Nanobody mutations at the interface with CO dehydrogenase/acetyl-CoA synthase subunit epsilon

The target was the CO dehydrogenase/acetyl-CoA synthase complex subunit epsilon from unclassified Candidatus Bathyarchaeota.

Target sequence: MEGEADPRPDSTTQAHKEEGVTMWRTEPWLKAEVPGTRKARVLEKPGLAASMLKRADRVLMIVGHRVSETLSDRPVSDYVAEIAEALNAHIATTSLAYRSFRERGLTVAWLSPIEAAHRVTDPDWMGLDGKGCYKAVVVMGLPYYMSWLIFSGLKNFAMNVRTVSLDRFYQPHASWSLRNLTTEEWEKFLDELVEKLKA

Starting nanobody, numbered sequentially along the chain: QWQLVESGGGLVQAGGSLRLSCTASGFTLSNYAVAWYRQTAGNEREWVAFIIPSGETGYAKSVKGRFTISRDNAKNTVYLQMNSLKPEDTAVYYCATVIYDRAKGYSREYWGQGTPVTVSS

Here is the predicted structure of the unmutated complex.
């Protein structure tokens, strides 16, 4: 379930302003009124994202139901799988994509996103395979408020873990986030990210 | 027009209890995630507990077993019951929610003004 925006006091005026969002996407934090704390750095280029993720020794992807959305006739879950394959990353999910990840030979656990986040904050947790703590956590496909809560918790309690949002909407509590992107811009980013990870 | 107001803070001795309230006006709080944070001087706000629309809850390790978050839909209010309080729980407590319009591509955080809690030795 996604936390819905609305009600707006003047829905026509707010809808018109927000429908012009493309013109404002160079300043992603302007739409997130977050008091007083440091905010995510923006991943402008897929090459930076690829370099950062490749340098992480152990990566966990926390994956939500929204990865079933289709981009140009392929689901977002295909991008998740390709990213995980390229990084040898592990997946925690309770989404319908769980079976497809297992069928591709990926290391995946049936684990709710919130429980996965809690385990990441436990310094004694040795990961899904028992071989060590994760150095990076990537989040994709959750309702906005769920990612927001998870990143906020990890920011406070897993400070040695680099967190990355690869969803198309800015997450201020991550270490790194994409800015607000249209679906077309997001697909292009993901295509280039996968290409760079495989190079 | 959208507001969150915290209340229920105060001075309490270690081992005591307090119940904080977060009341929303202008929107139906049960449709949104609500989180409690706390802040001491010179530090970033620390996540404490959350409740999401489904009713699922979560807690920071330092408060799990002592604090309970709950929701009263009729009063449009989320509570934080704090038991077995310790001096290190001394902080200003904030409730927060996030609004997100997927179709319009925007989000906004709402925070209350905070309610101070002091736990004396």
């Amino acid at each position: 379930m996604e936390g819905e925006a609305d009600p707006r006091p003047d829905s026509t005026t707010q809808a018109h302003k927000e429908e012009g969002v493309t013109m404002w996407r160079t300043e992603p934090w302007l739409k997130a009124e977050v008091p007083g704390t440091r905010k995510a750095r923006v991943l402008e280029k897929p090459g930076l994202a690829a370099s950062m993720l490749k340098r992480a020794d152990r990566v966990l992807m926390i994956v939500g139901h929204r990865v079933s959305e289709t981009l140009s006739d392929r689901p977002v879950s295909d991008y998740v799988a390709e990213i995980a394959e390229a990084l040898n990353a592990h997946i925690a999910t309770t989404s319908l994509a769980y079976r497809s990840f297992r069928e591709r030979g990926l290391t995946v656990a049936w684990l709710s996103p919130i429980e996965a986040a809690h385990r990441v904050t436990d310094p004694d947790w040795m990961g899904l395979d028992g071989k060590g703590c994760y150095k990076a956590v990537v989040v994709m496909g959750l309702p906005y408020y769920m990612s927001w809560l998870i990143f906020s918790g990890l920011k406070n309690f897993a400070m040695n873990v680099r967190t990355v949002s690869l969803d198309r909407f800015y997450q201020p509590h991550a270490s790194w986030s994409l800015r607000n992107l249209t679906t077309e811009e997001w697909e292009k980013f993901l295509d280039e990210l996968v290409e760079k990870l495989k190079a | 027009q959208w507001q969150l107001v915290e209340s229920g803070g105060g001075l309490v001795q270690a081992g005591g209890s307090l119940r904080l309230s977060c009341t929303a006006s202008g929107f139906t709080l049960s449709n949104y995630a609500v989180a409690w944070y706390r802040q001491t001087a010179g530090n970033e706000r620390e996540w404490v507990a959350f409740i999401i629309p489904s009713g699922e809850t979560g807690y920071a390790k330092s408060v799990k077993g002592r604090f309970t978050i709950s929701r009263d839909n009729a009063k449009n209010t989320v509570y934080l019951q704090m038991n077995s309080l310790k001096p290190e729980d001394t902080a200003v407590y904030y409730c927060a929610t996030v609004i997100y319009d997927r179709a319009k591509g925007y989000s906004r955080e709402y925070w209350g003004q905070g309610t101070p809690v002091t736990v004396s030795s």

All structures and binding outcomes described here were computed rather than measured.

Mutating the binder's Val98 to Thr and Tyr100 to Arg greatly weakened predicted binding. In CDR3, Val98 had rested against the target's Tyr144, Tyr145 and Trp148, and Tyr100 against its Glu2, Tyr144 and Phe169. No reliable pose emerged, perhaps because polar replacements suited this largely aromatic surface poorly. The starting nanobody remained the working design.

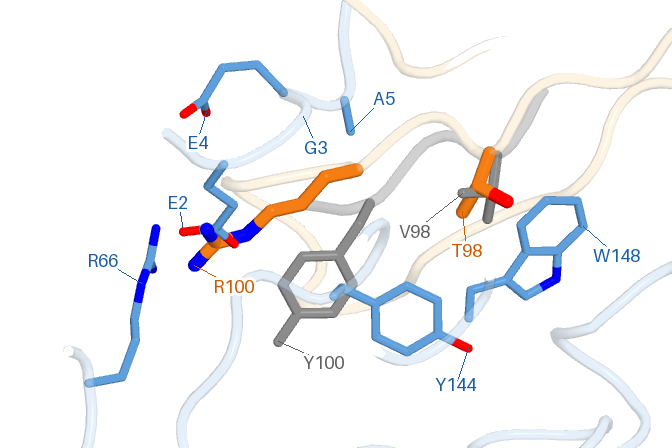
Val98 to Thr and Tyr100 to Arg on the earlier pose, with old side chains gray, new ones orange and target residues, including Tyr144 and Trp148, blue. These views use one predicted model apiece and draw its polar contacts as dashes; the description keeps to bonds found in a majority of the models.

The form with Tyr32 to Asp and Tyr100 to Phe was predicted to grip the target more tightly, and became the working design. Position 32 let go of the target's Gly3 and Glu4, while Phe100 kept the target's Tyr144 and Phe169, contacts that apparently needed no hydroxyl. As the pose shifted, binder Gly105 gained a backbone hydrogen bond to target Asn180, and binder Asp101 moved away from the like-charged target Asp6. Either mutation could have been responsible.

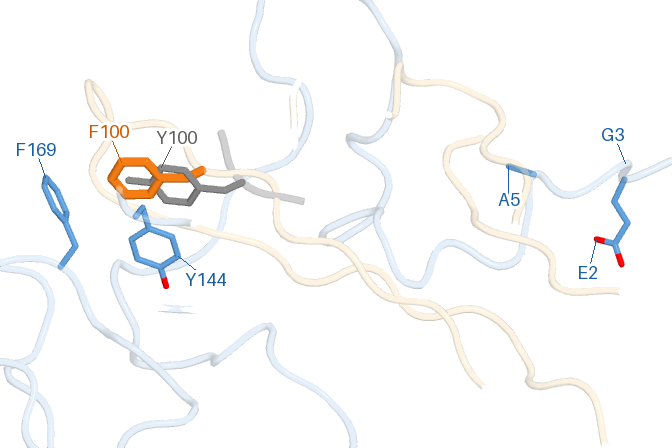
Tyr100 to Phe beside target Tyr144 and Phe169.

Checked in silico, Thr97 to Asn with Arg108 to His looked like a severe downgrade. Thr97 had only grazed the target's Trp148, while Arg108 had lain against its Pro9 and Glu33. Losing the long, positive arginine may have mattered, but the design could not be placed with confidence.

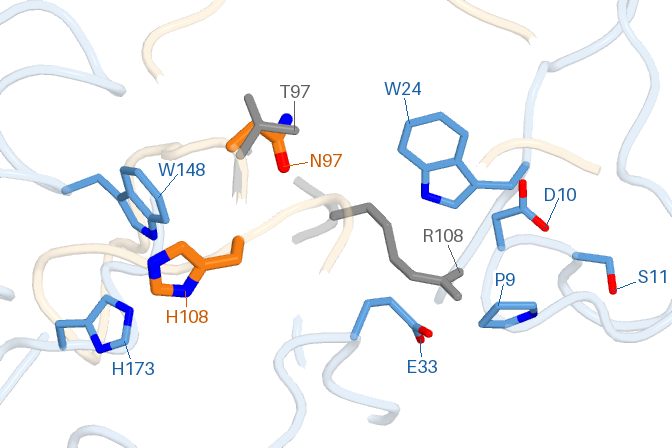
Thr97 to Asn and Arg108 to His on the earlier pose, near target Pro9, Glu33 and Trp148.

The binder with Ala35 to Met and Arg102 to Lys was expected to bind less avidly than the working design. Met35 added the target's Leu149 to an existing contact with its Trp148, but Lys102 gave up the arginine's packing against target Arg66 and Phe169. The binder also moved, and its framework lost backbone hydrogen bonds to target Asn156, which plausibly outweighed the added packing.

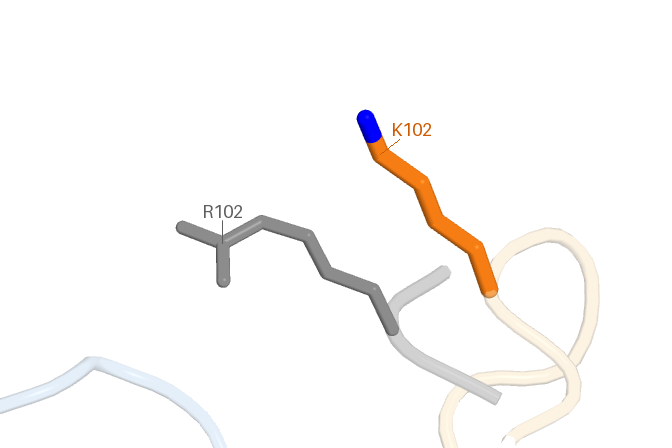
Arg102 to Lys, with no target residue close enough to be drawn.

After Phe100 to Tyr and Tyr106 to Arg, predicted affinity was much lower. The first mutation returned a hydroxyl to the ring beside the target's Tyr144 and Phe169; the second put a charge where tyrosine had brushed its Trp24 and Asn180. There was no dependable pose from which to explain the loss.

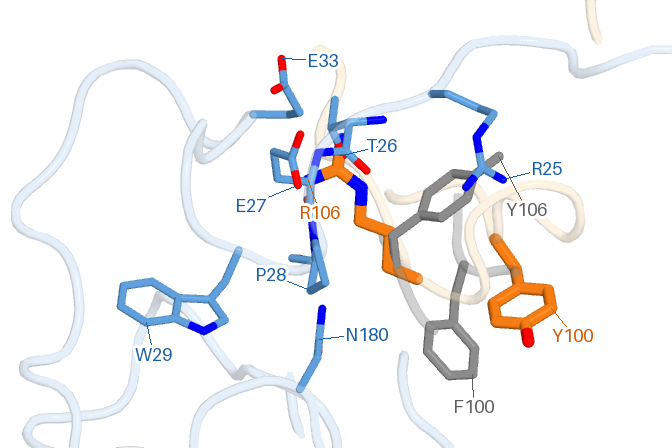
Phe100 to Tyr and Tyr106 to Arg on the earlier pose, with target Trp29, Glu33 and Asn180.

The computed consequence of Ser107 to Val and Arg108 to Lys was weaker binding. Valine still touched the target's Tyr144 but could not make serine's hydrogen bond to it, and lysine did not keep arginine's contacts with target Pro9 and Glu33. A salt bridge gained between binder Arg102 and target Glu69 apparently did not compensate.

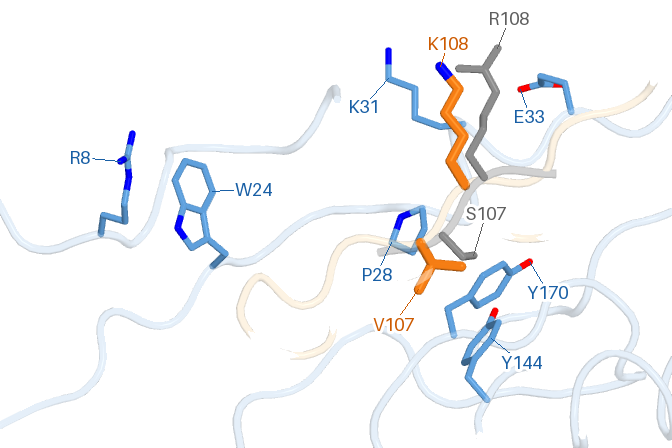
Ser107 to Val and Arg108 to Lys near target Glu33 and Tyr144.

With Ala33 to Met and Glu109 to His, the binder gripped more tightly in the prediction, and both mutations were carried forward. Met33, in CDR1, reached the target's Trp148 as well as the Tyr145 and Leu149 that alanine had touched. His109, in CDR3, kept a hydrogen bond to target Trp148, lost one to target His173, and gained packing against target Ala32, Tyr144 and Pro172. In the shifted pose, binder Tyr37 and Trp111 also met that tryptophan, so fuller burial of its ring was a likely benefit.

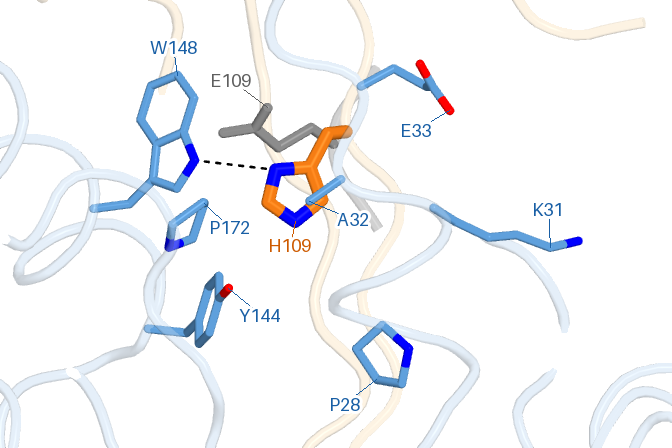
Glu109 to His among target Tyr144, Trp148 and Pro172.

In silico, Phe27 to Leu with Glu56 to Ile looked like a major downgrade. Phe27, in CDR1, had made no lasting target contact, and Glu56, in CDR2, had only skimmed the target's Ile114. The design found no convincing pose, and these sparse contacts did not explain why.

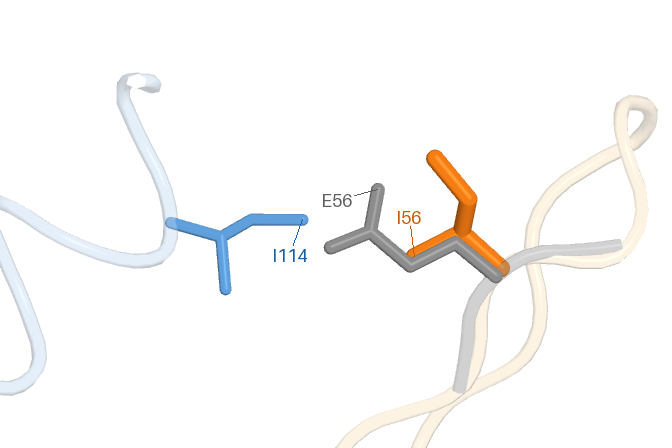
Glu56 to Ile on the earlier pose, beside target Ile114.

The binder carrying Met33 to Phe and Glu56 to Ile was expected to bind far less avidly than the working design. Phe33 met the same target residues as methionine, and Ile56 held none. The pose moved, separating binder Pro53 from target Tyr145 and binder His109 from target Tyr144. The rigid ring may have fitted poorly, although Ile56, shared with the previous design, was also suspect.

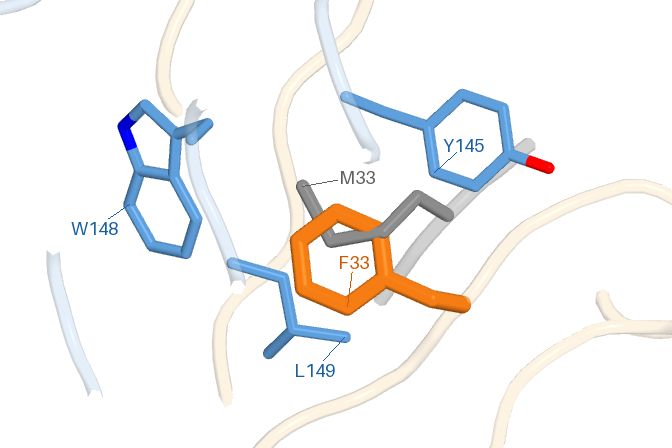
Met33 to Phe against target Tyr145, Trp148 and Leu149.

After Asn31 to Ser and Phe100 to Tyr, modelled affinity was much lower. Position 31 made no steady contact in either form. Tyr100 kept the target's Phe169 but lost its Tyr144, and binder Arg102 lost its salt bridge to target Glu69 as the pose changed. This second setback involving Tyr100 suggested that the hydroxyl was unwelcome.

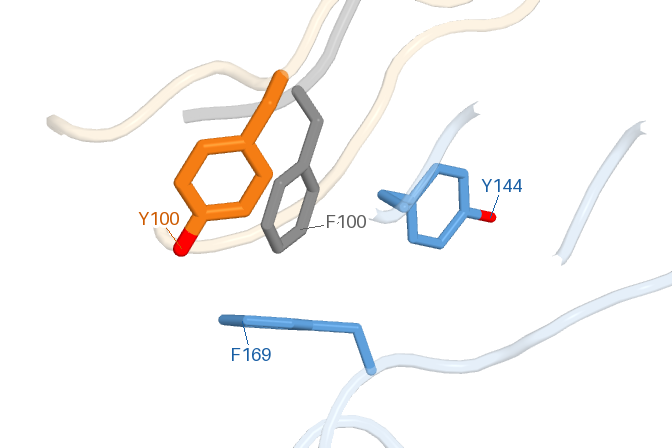
Phe100 to Tyr with target Tyr144 and Phe169.

Mutating Arg102 to Lys and Ser107 to Tyr strengthened predicted binding and gave a new working design. Serine had touched the target's Tyr144, whereas tyrosine spanned both that ring and target Phe169. Lys102 left the interface, giving up the salt bridge to target Glu69 but also escaping the positive target Arg66. In the adjusted pose, binder Tyr106 settled against target Trp24. Since Lys102 had earlier appeared in a losing design, the new ring seemed the likelier contributor, though neither mutation was tested alone.

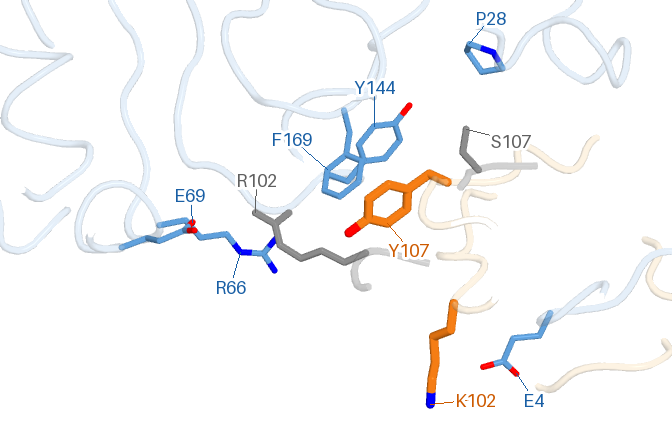
Arg102 to Lys and Ser107 to Tyr with target Arg66, Glu69, Tyr144 and Phe169.

The form with Ala35 to Met and Arg108 to Gly was predicted to grip far less tightly. Met35 pressed on the target's Trp148 and Leu149, which alanine had scarcely reached, but binder Met33, Tyr37 and Phe50 each lost packing, suggesting crowding. Arg108 had only grazed target Asp6, though glycine may also have loosened CDR3.

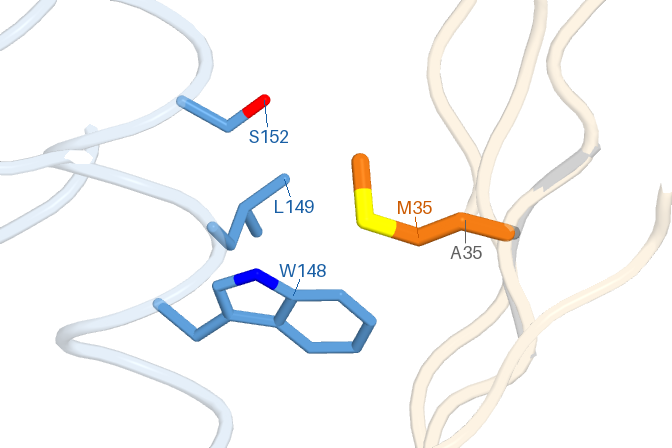
Ala35 to Met near target Trp148, Leu149 and Ser152.

Checked computationally, Val34 to Thr with Val98 to Ala looked like a steep downgrade. Binder position 34 had no stable target contact before or after. Ala98 kept the target's Tyr144 and Trp148 but lost its Tyr145, as did binder Pro53. A new salt bridge from binder Glu44 to target Lys155 seemed a poor exchange for that packing.

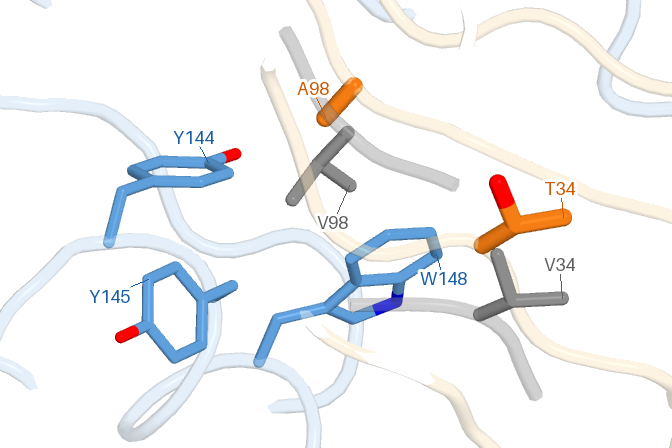
Val34 to Thr and Val98 to Ala with target Tyr144, Tyr145 and Trp148.

The binder with Ala103 to Val and Lys104 to Glu was expected to bind about as avidly as the working design, which was kept. Position 103 stayed off the target, and positions 104 and 106 both lost contact with target Trp24. That contact therefore appeared dispensable.

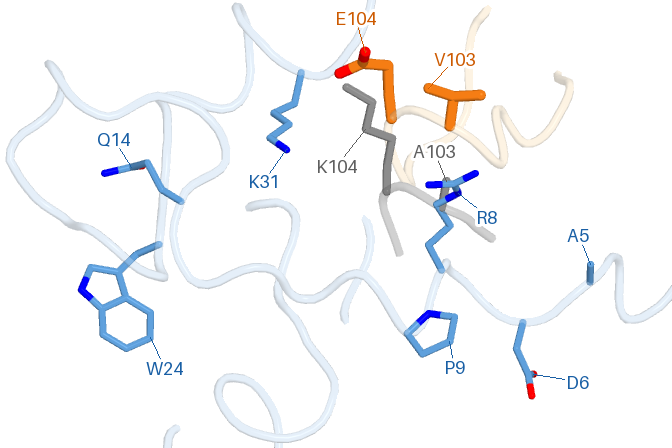
Ala103 to Val and Lys104 to Glu near target Asp6, Arg8 and Trp24.

After Tyr107 to Phe and His109 to Glu, predicted affinity was about the same, and neither mutation was retained. Phe107 still spanned the target's Tyr144 and Phe169, suggesting that the ring mattered more than the hydroxyl. Glu109 traded histidine's hydrogen bond to target Tyr144 for bonds to target Trp148 and His173.

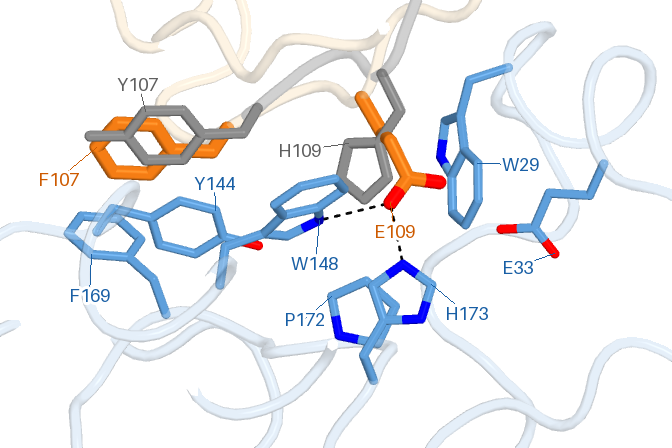
Tyr107 to Phe and His109 to Glu with target Tyr144, Trp148, Phe169 and His173.

The predicted consequence of Tyr106 to Met and Tyr107 to Arg was much weaker binding. Tyr106 had leaned on the target's Trp24, and Tyr107 on its Tyr144 and Phe169; without them, no trustworthy pose was found. Because the Trp24 contact had seemed expendable, replacing the ring at 107 with a charge was the more probable cause.

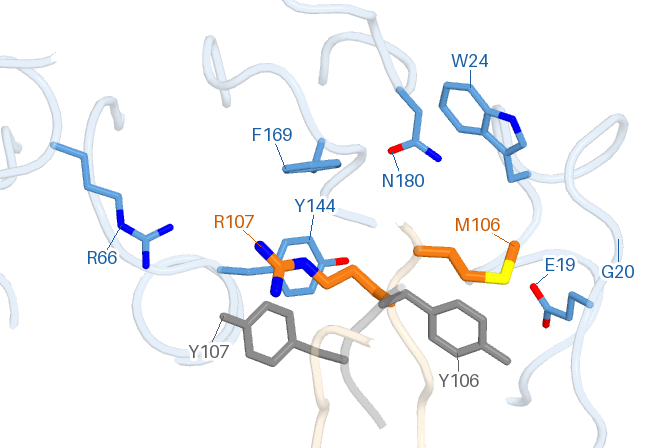
Tyr106 to Met and Tyr107 to Arg on the earlier pose, near target Trp24, Tyr144 and Phe169.

The form with Ala96 to Ile and Arg108 to Glu gripped far less tightly in the model. Ile96 turned a glancing touch on the target's Trp148 into packing, while Glu108 lost arginine's faint contact with target Asp6. Added bulk or reversed charge may have driven the accompanying shift in pose, but the contacts left the cause unclear.

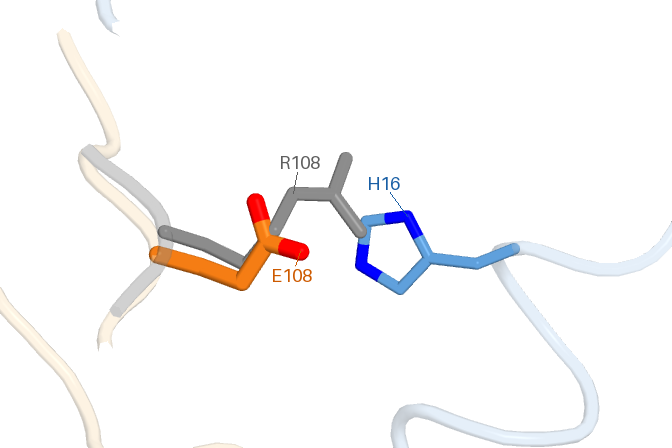
Arg108 to Glu near target His16.

In silico, Val98 to Trp with His109 to Lys looked like a large downgrade. Val98 had nestled among the target's Tyr144, Tyr145 and Trp148, where tryptophan was probably too big. Lysine also removed the histidine ring that had lain against target Glu33, Trp148 and Pro172. No reliable pose was obtained.

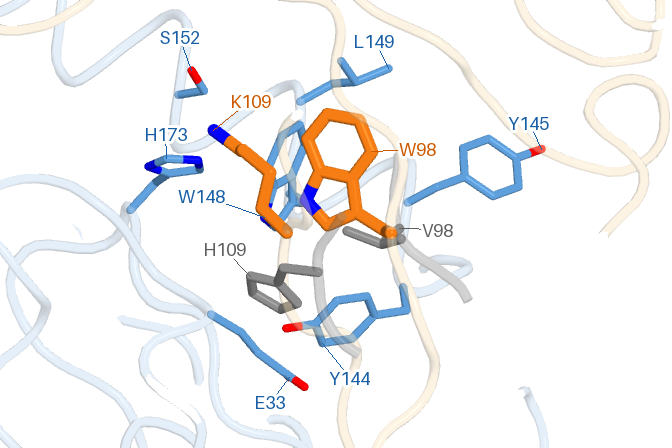
Val98 to Trp and His109 to Lys on the earlier pose, among target Tyr144, Tyr145 and Trp148.

The best design overall combined Tyr32 to Asp, Ala33 to Met, Tyr100 to Phe, Arg102 to Lys, Ser107 to Tyr and Glu109 to His. It was predicted to bind far better than the start, with a confidently modelled interface.

Final sequence: QWQLVESGGGLVQAGGSLRLSCTASGFTLSNDMVAWYRQTAGNEREWVAFIIPSGETGYAKSVKGRFTISRDNAKNTVYLQMNSLKPEDTAVYYCATVIFDKAKGYYRHYWGQGTPVTVSS

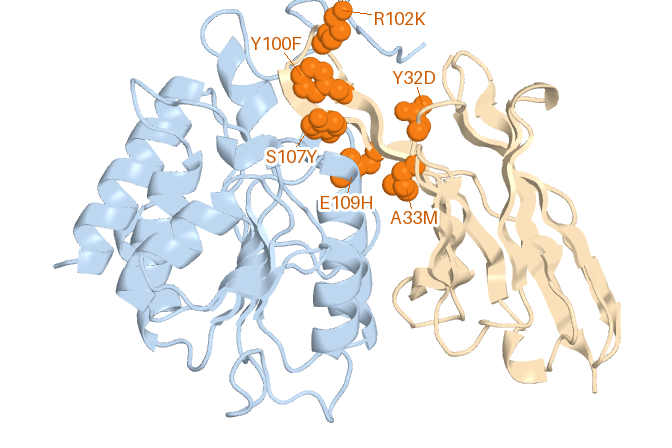
The final complex, with the target pale blue, the binder pale orange and side chains that differ from the start as orange spheres.

Because mutations came in pairs, preferences at single positions remained inferences. The predictions favored close, mostly nonpolar packing around the target's helical Tyr144, Tyr145, Trp148 and Leu149 and its loop residue Phe169. On the binder, that meant flexible methionine at 33, valine at 98, phenylalanine at 100, an aromatic ring at 107, and a hydrogen-bonding histidine or glutamate at 109. Binder Phe50, Ile52 and Pro53 extended this packing, while framework Tyr37 and Trp47 held the target's Ser152, Asn156 and Phe157.

The predictions disfavored designs with added bulk at binder positions 35 or 96, a smaller, larger or more polar residue at 98, arginine at 100 or 107, or isoleucine at 56. They also favored keeping the binder's Arg108, despite its slight final contact. Extra packing tended to be favored only when the binder kept its existing hold on the target's aromatic patch.